Mutating a nanobody against a DjlA N-terminal domain protein

The target is a co-chaperone DjlA N-terminal domain-containing protein from Alphaproteobacteria.

Target sequence: MTIQTPMTEQQVLIHLMLAMAAADEAISDAELSRVERLIDFLPVFENFPPEDLDIVTESFVELMSVEEGLDSLMTLLANTLPDELHETAYALAVEIAAADLTVTPEELHLLDMIRDFLKVDKLAAAAIERGARARFHKLPQ

Starting nanobody, numbered sequentially along the chain: QVQLVESGGGLVQPGRSLRLSCAASGYIFILSRKAWYRQAPGKQRELVASISFRGKTDYADSVKGRFTISRDNGKNTVYLQMNSLKPEDTAVYYCNVVEPDYWGQGTQVTVSS

Predicted structure:
Amino acid sequence: MTIQTPMTEQQVLIHLMLAMAAADEAISDAELSRVERLIDFLPVFENFPPEDLDIVTESFVELMSVEEGLDSLMTLLANTLPDELHETAYALAVEIAAADLTVTPEELHLLDMIRDFLKVDKLAAAAIERGARARFHKLPQ
Amino acid sequence: QVQLVESGGGLVQPGRSLRLSCAASGYIFILSRKAWYRQAPGKQRELVASISFRGKTDYADSVKGRFTISRDNGKNTVYLQMNSLKPEDTAVYYCNVVEPDYWGQGTQVTVSS
Repeated sequence: MTIQTPMTEQQVLIHLMLAMAAADEAISDAELSRVERLIDFLPVFENFPPEDLDIVTESFVELMSVEEGLDSLMTLLANTLPDELHETAYALAVEIAAADLTVTPEELHLLDMIRDFLKVDKLAAAAIERGARARFHKLPQ
Repeated sequence: QVQLVESGGGLVQPGRSLRLSCAASGYIFILSRKAWYRQAPGKQRELVASISFRGKTDYADSVKGRFTISRDNGKNTVYLQMNSLKPEDTAVYYCNVVEPDYWGQGTQVTVSS
């Protein structure tokens, strides 16, 4: 399909999470499970039709099949998301990056791009990252 | 780039079962719609079954109720369970990723008495 259909905020946020999960060209089970659980759980995805996830995953693969795919995604985020969802977008990206115990250089670069394109304040970004570390801490032993 | 590897074909008697497998690597296989096609001699290649990322299935009328497509994302594998095989099911079976359009080499299934 060559006609650009406007993506919804929910669809763009899912594209972002998939981009984080596939940052090193592979998706782990942990990352994929995290994406699915966030869609099922978080209020920002309320009323998202489960059937549409197939549309979004197929759209994502198509978008990322071209060299400019990542830049196009960043532009879609900036143009589609209202300001009050910019920190939500960053928080989702961090959640996916934290799904594995090790954050890769590719994930760090993508987080930097998201912060820059969405103009997420540095203090807010640091708080979001700290909150994720706090939530995913293992019990001492 | 997706490299599809099929297995499980063979010669079986009518009424028996076979299970085909197709494995690949990378996120494209997991996120894309996967399909099995077949082509009998002198006929057009036809869709047998497909499965979406979410697991939504679609079947050709000729196999509905007898064949089951499934996938295991942890193993990057899609399966075709073929029960109650008939001579009309004789064909080369191909694994396919719908978009981007990638194909396996094919595996022969022969059903004869």

All structures and binding effects here come from computation, and none is an experimental finding.

The first mutation is Y27R in the binder's CDR1, where the tyrosine rests against target A22, E25, I27 and F60. This variant is predicted to be a far weaker binder than the starting design, which remains the reference. It has no reliable pose, so we can only infer that arginine poorly replaces a ring on this partly nonpolar patch.

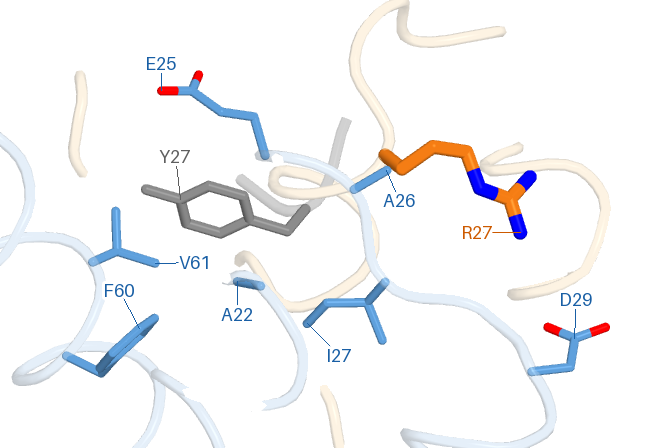
Y27R laid onto the earlier pose near target A22, E25, I27 and F60, with the old side chain gray, the new one orange and target residues blue. Here and below, any dashes link polar atoms that lie close in one sampled model; the description keeps to bonds found in a majority of the models.

S32A changes a CDR1 serine that only grazes target V61. Benchmarked against the reference, the variant ranks higher for predicted binding and replaces it. Alanine settles against V61, while binder L31 loses that contact. A methyl group probably suits the valine better than a hydroxyl does.

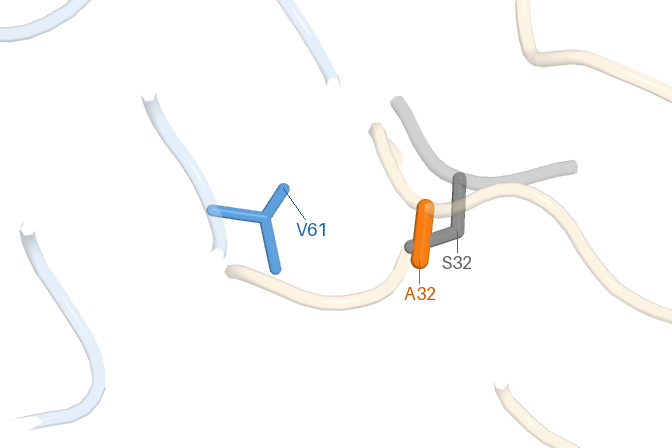
S32A beside target V61.

P100L replaces a CDR3 proline lying against target S65. The modelled complex is likely tighter, and this variant becomes the reference. Leucine keeps S65 and reaches V61, while binder E99 leaves the like charge of target E62 and meets E58. Added nonpolar contact and the shifted loop may both help.

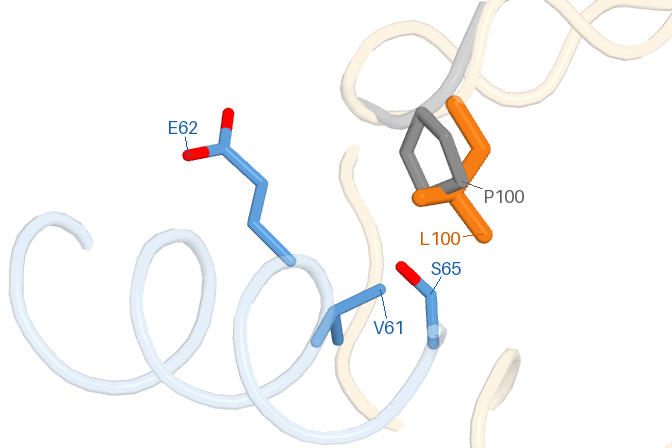
P100L with target V61, E62 and S65.

Y27R is now made alongside S32A and P100L, where the tyrosine touches target A22, E25, A26 and I27. The computed effect is reduced binding, so the reference stands. Arginine forms a salt bridge with target E25 and a hydrogen bond to the D24 backbone, but gives up A22, A26 and I27. The polar bonds apparently cannot repay the ring's lost packing.

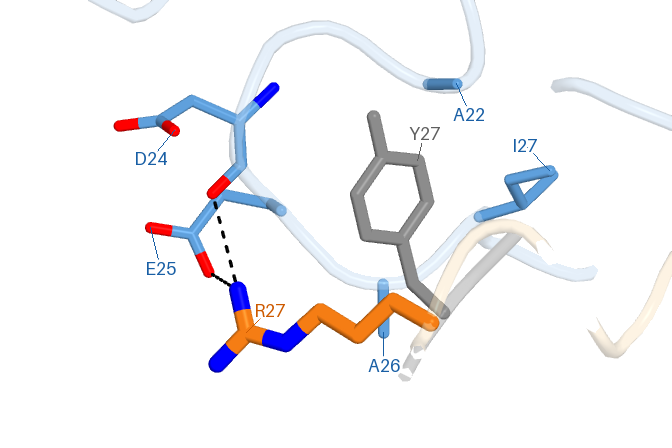
Y27R with target A22, D24, E25, A26 and I27.

D58E lengthens a CDR2 aspartate that has no lasting contact with the target. The variant is expected to match the reference and is not kept. Glutamate makes no steady contact either, so the interface probably has little to notice.

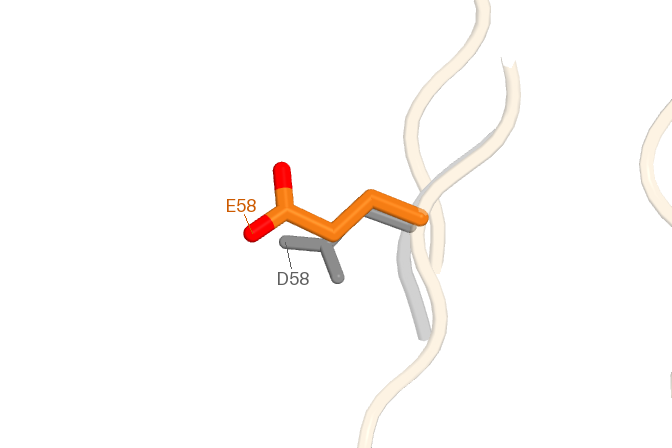
D58E, with no target residue near enough to draw.

I28F enlarges a CDR1 isoleucine that sits on target F60 and V61. The variant is predicted to bind about as well as the reference, which is retained. The ring keeps both contacts and adds target M64, and binder L31 and F53 also gain contacts. The patch seems to accept either hydrophobic residue, and more contacts need not mean a better design.

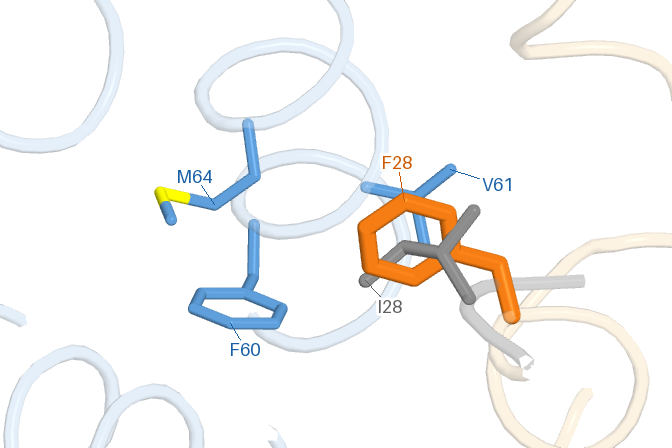
I28F with target F60, V61 and M64.

E99N removes a CDR3 charge that lies against target E58, V61 and E62, close to the like charge of E58. In predicted binding the variant ranks above the reference and takes its place. Asparagine hydrogen-bonds to E62, binder F29 gains V61, binder L100 moves from V61 to E62, and the binder's L31 backbone bonds to target T57. Relief of repulsion on this acidic helix is the likely benefit.

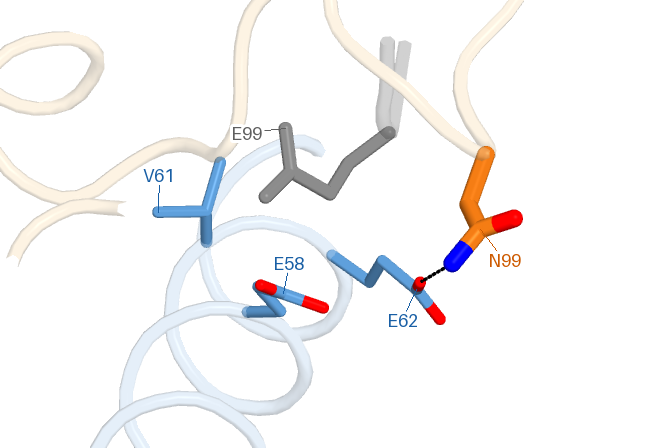
E99N with target E58, V61 and E62.

L100E puts an acid in place of the CDR3 leucine now resting on target E62. The modelled complex is likely looser, and the mutation is dropped. Glutamate finds no stable partner, and binder I28, F29 and R33 each lose a contact, though others appear. The target's nearby glutamates plausibly repel it.

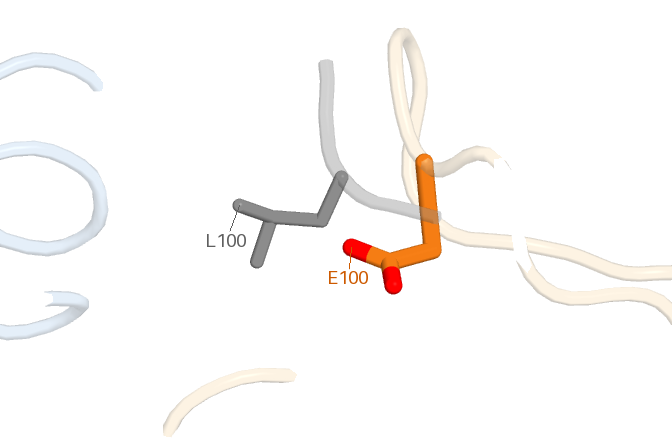
L100E, with the old binder laid onto the new pose and no target residue near enough to draw.

S52M replaces a CDR2 serine that touches and hydrogen-bonds to target D54. Predicted binding falls, leaving the reference unchanged. Methionine still touches D54 but loses the hydrogen bond, and the salt bridge from binder R33 to target E58 also disappears. A small hydroxyl probably serves the aspartate better than a long nonpolar chain.

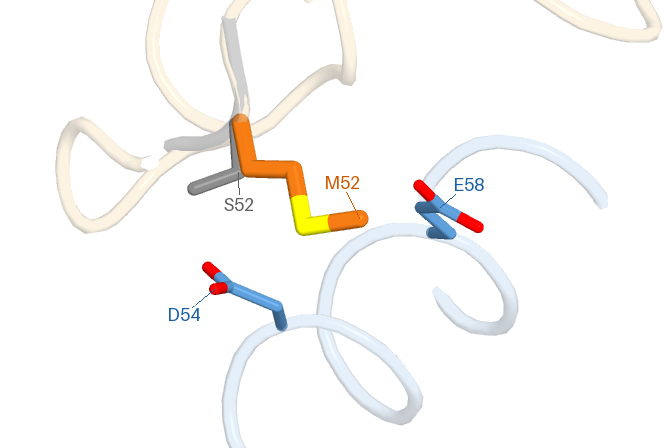
S52M with target D54 and E58.

L31Q alters a CDR1 leucine that nestles against target I27, T57 and F60, with its backbone hydrogen-bonded to T57. The variant is expected to underperform the reference by a wide margin and is discarded. No dependable pose emerges, but placing a polar amide among these largely nonpolar side chains is presumably costly.

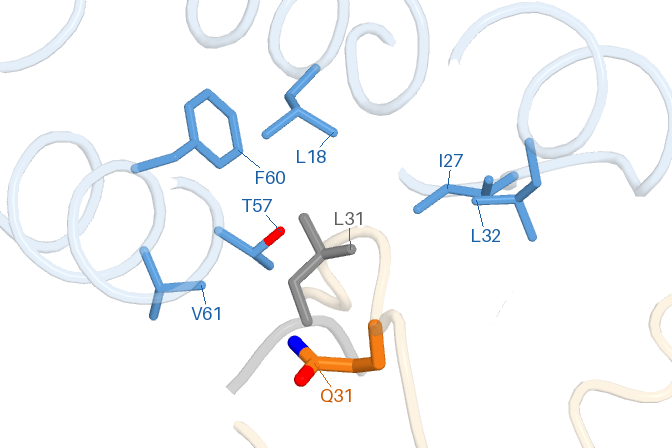
L31Q among target L18, I27, L32, T57, F60 and V61.

L100T shortens the CDR3 leucine that contacts target E62. This variant is a weaker binder in the prediction, so leucine stays. Threonine only brushes target V61 and S65, and binder N99 loses its hydrogen bond to E62. Taken with proline and glutamate, this suggests that the position benefits from a side chain both sizeable and nonpolar.

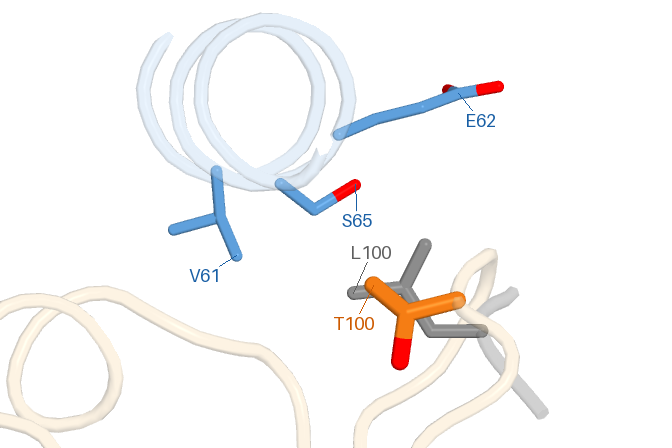
L100T with target V61, E62 and S65.

N99P replaces the CDR3 asparagine that touches and hydrogen-bonds to target E62. Its predicted binding ranks about level with the reference, which keeps asparagine. Proline lies against E62 without the hydrogen bond, while CDR2 gains contacts and CDR1 loses some. This supports the idea that E99N helps mainly by removing a negative charge.

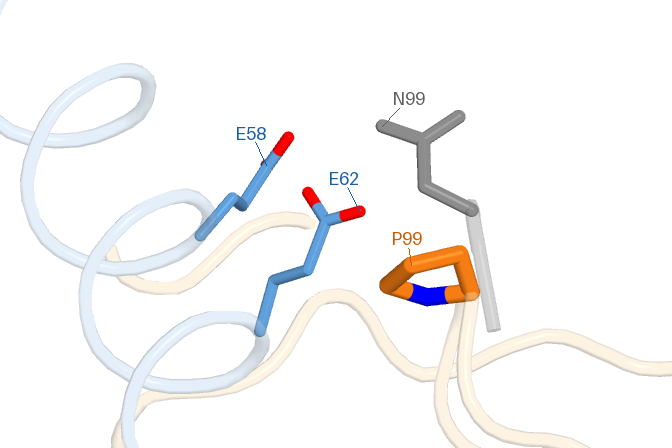
N99P with target E58 and E62.

R54E reverses the charge of a CDR2 arginine that lies along target L53 and D54 and bonds to D54 through its backbone. The modelled complex is likely far looser, and the reference holds. With no trustworthy pose to inspect, repulsion from target D54 and nearby E36 is a reasonable guess.

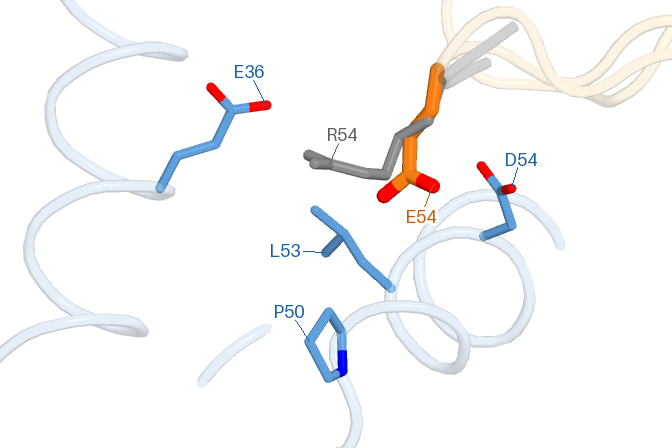
R54E laid onto the earlier pose near target E36, P50, L53 and D54.

I30R changes a CDR1 isoleucine with no consistent target contact. Computed binding is comparable to the reference, and the mutation is not adopted. Arginine gains a salt bridge to target D29 and touches L32, while binder I28 loses target F60 and binder F29 loses V61. The gains and losses may simply cancel.

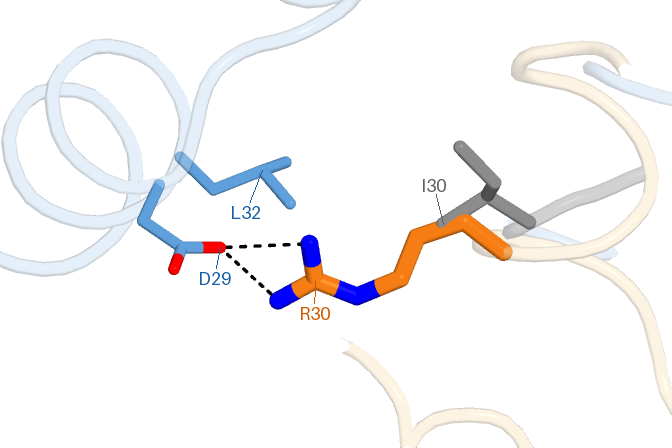
I30R with target D29 and L32.

I28P replaces the CDR1 isoleucine, which in this reference covers target F60, V61 and M64. The variant is predicted to fall far behind and is set aside. Proline keeps V61 and M64 but loses F60, binder Y27 leaves target A26 and I27, and binder F29 leaves V61. Since phenylalanine is tolerated here, proline's small reach and constrained backbone probably disturb the loop's fit.

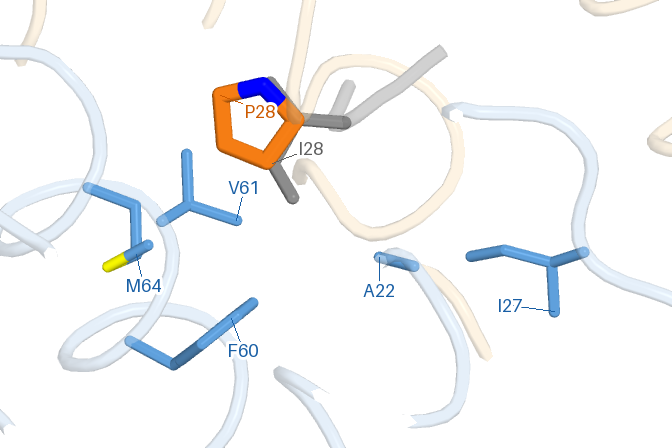
I28P with target A22, I27, F60, V61 and M64.

R33H swaps a CDR1 arginine that rests on target E58 and forms a salt bridge with it. The variant is a far weaker binder in the model, so arginine is retained. Histidine still touches and hydrogen-bonds to E58, but the salt bridge is gone, as is the backbone bond from binder L31 to target T57. A shorter, mostly neutral side chain seems a poor substitute for the positive charge.

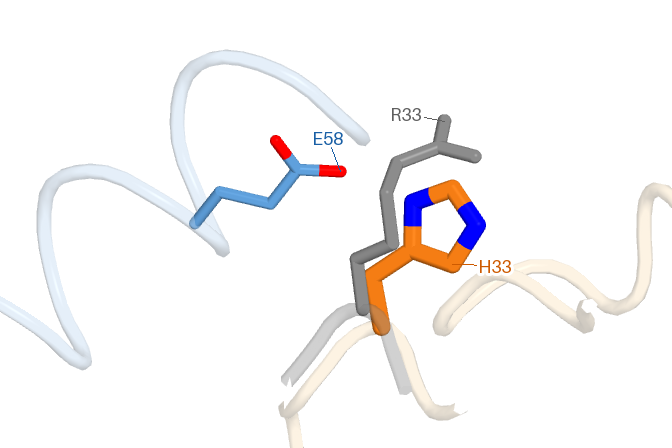
R33H beside target E58.

The best design overall carries S32A, E99N and P100L. It is predicted to bind far better than the starting nanobody, with moderate confidence in the modelled interface.

Its sequence: QVQLVESGGGLVQPGRSLRLSCAASGYIFILARKAWYRQAPGKQRELVASISFRGKTDYADSVKGRFTISRDNGKNTVYLQMNSLKPEDTAVYYCNVVNLDYWGQGTQVTVSS

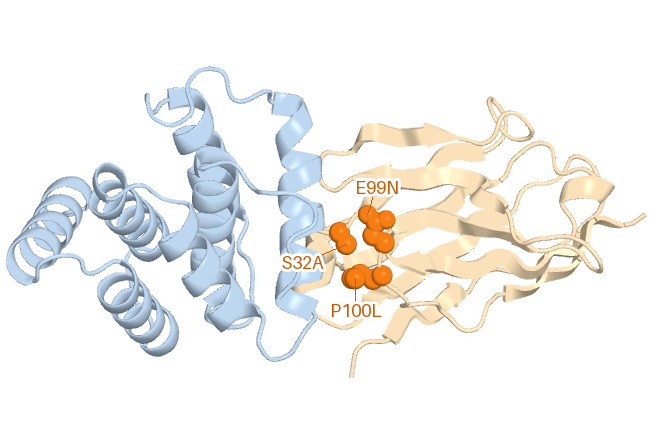
The whole final complex, with the target pale blue, the binder pale orange and side chains that differ from the start as orange spheres.

For this target, the predictions favor a binder that covers the nonpolar patch around I27, F60 and V61 while respecting the acids beside it. In CDR1, that means an aromatic ring at 27, a bulky hydrophobic residue at 28, leucine at 31, alanine at 32 and arginine at 33 to pair with target E58. In CDR2, they favor serine at 52 and arginine at 54 against target D54; binder F53 rests on target L32 and T57, but its importance is untested. In CDR3, they favor an uncharged residue at 99 and leucine at 100 beside target E62, while binder positions 30 and 58 tolerate the changes tried. They argue against acids at binder positions 54, 99 and 100, arginine at 27, proline at 28, glutamine at 31, histidine at 33, methionine at 52 and a short side chain at 100.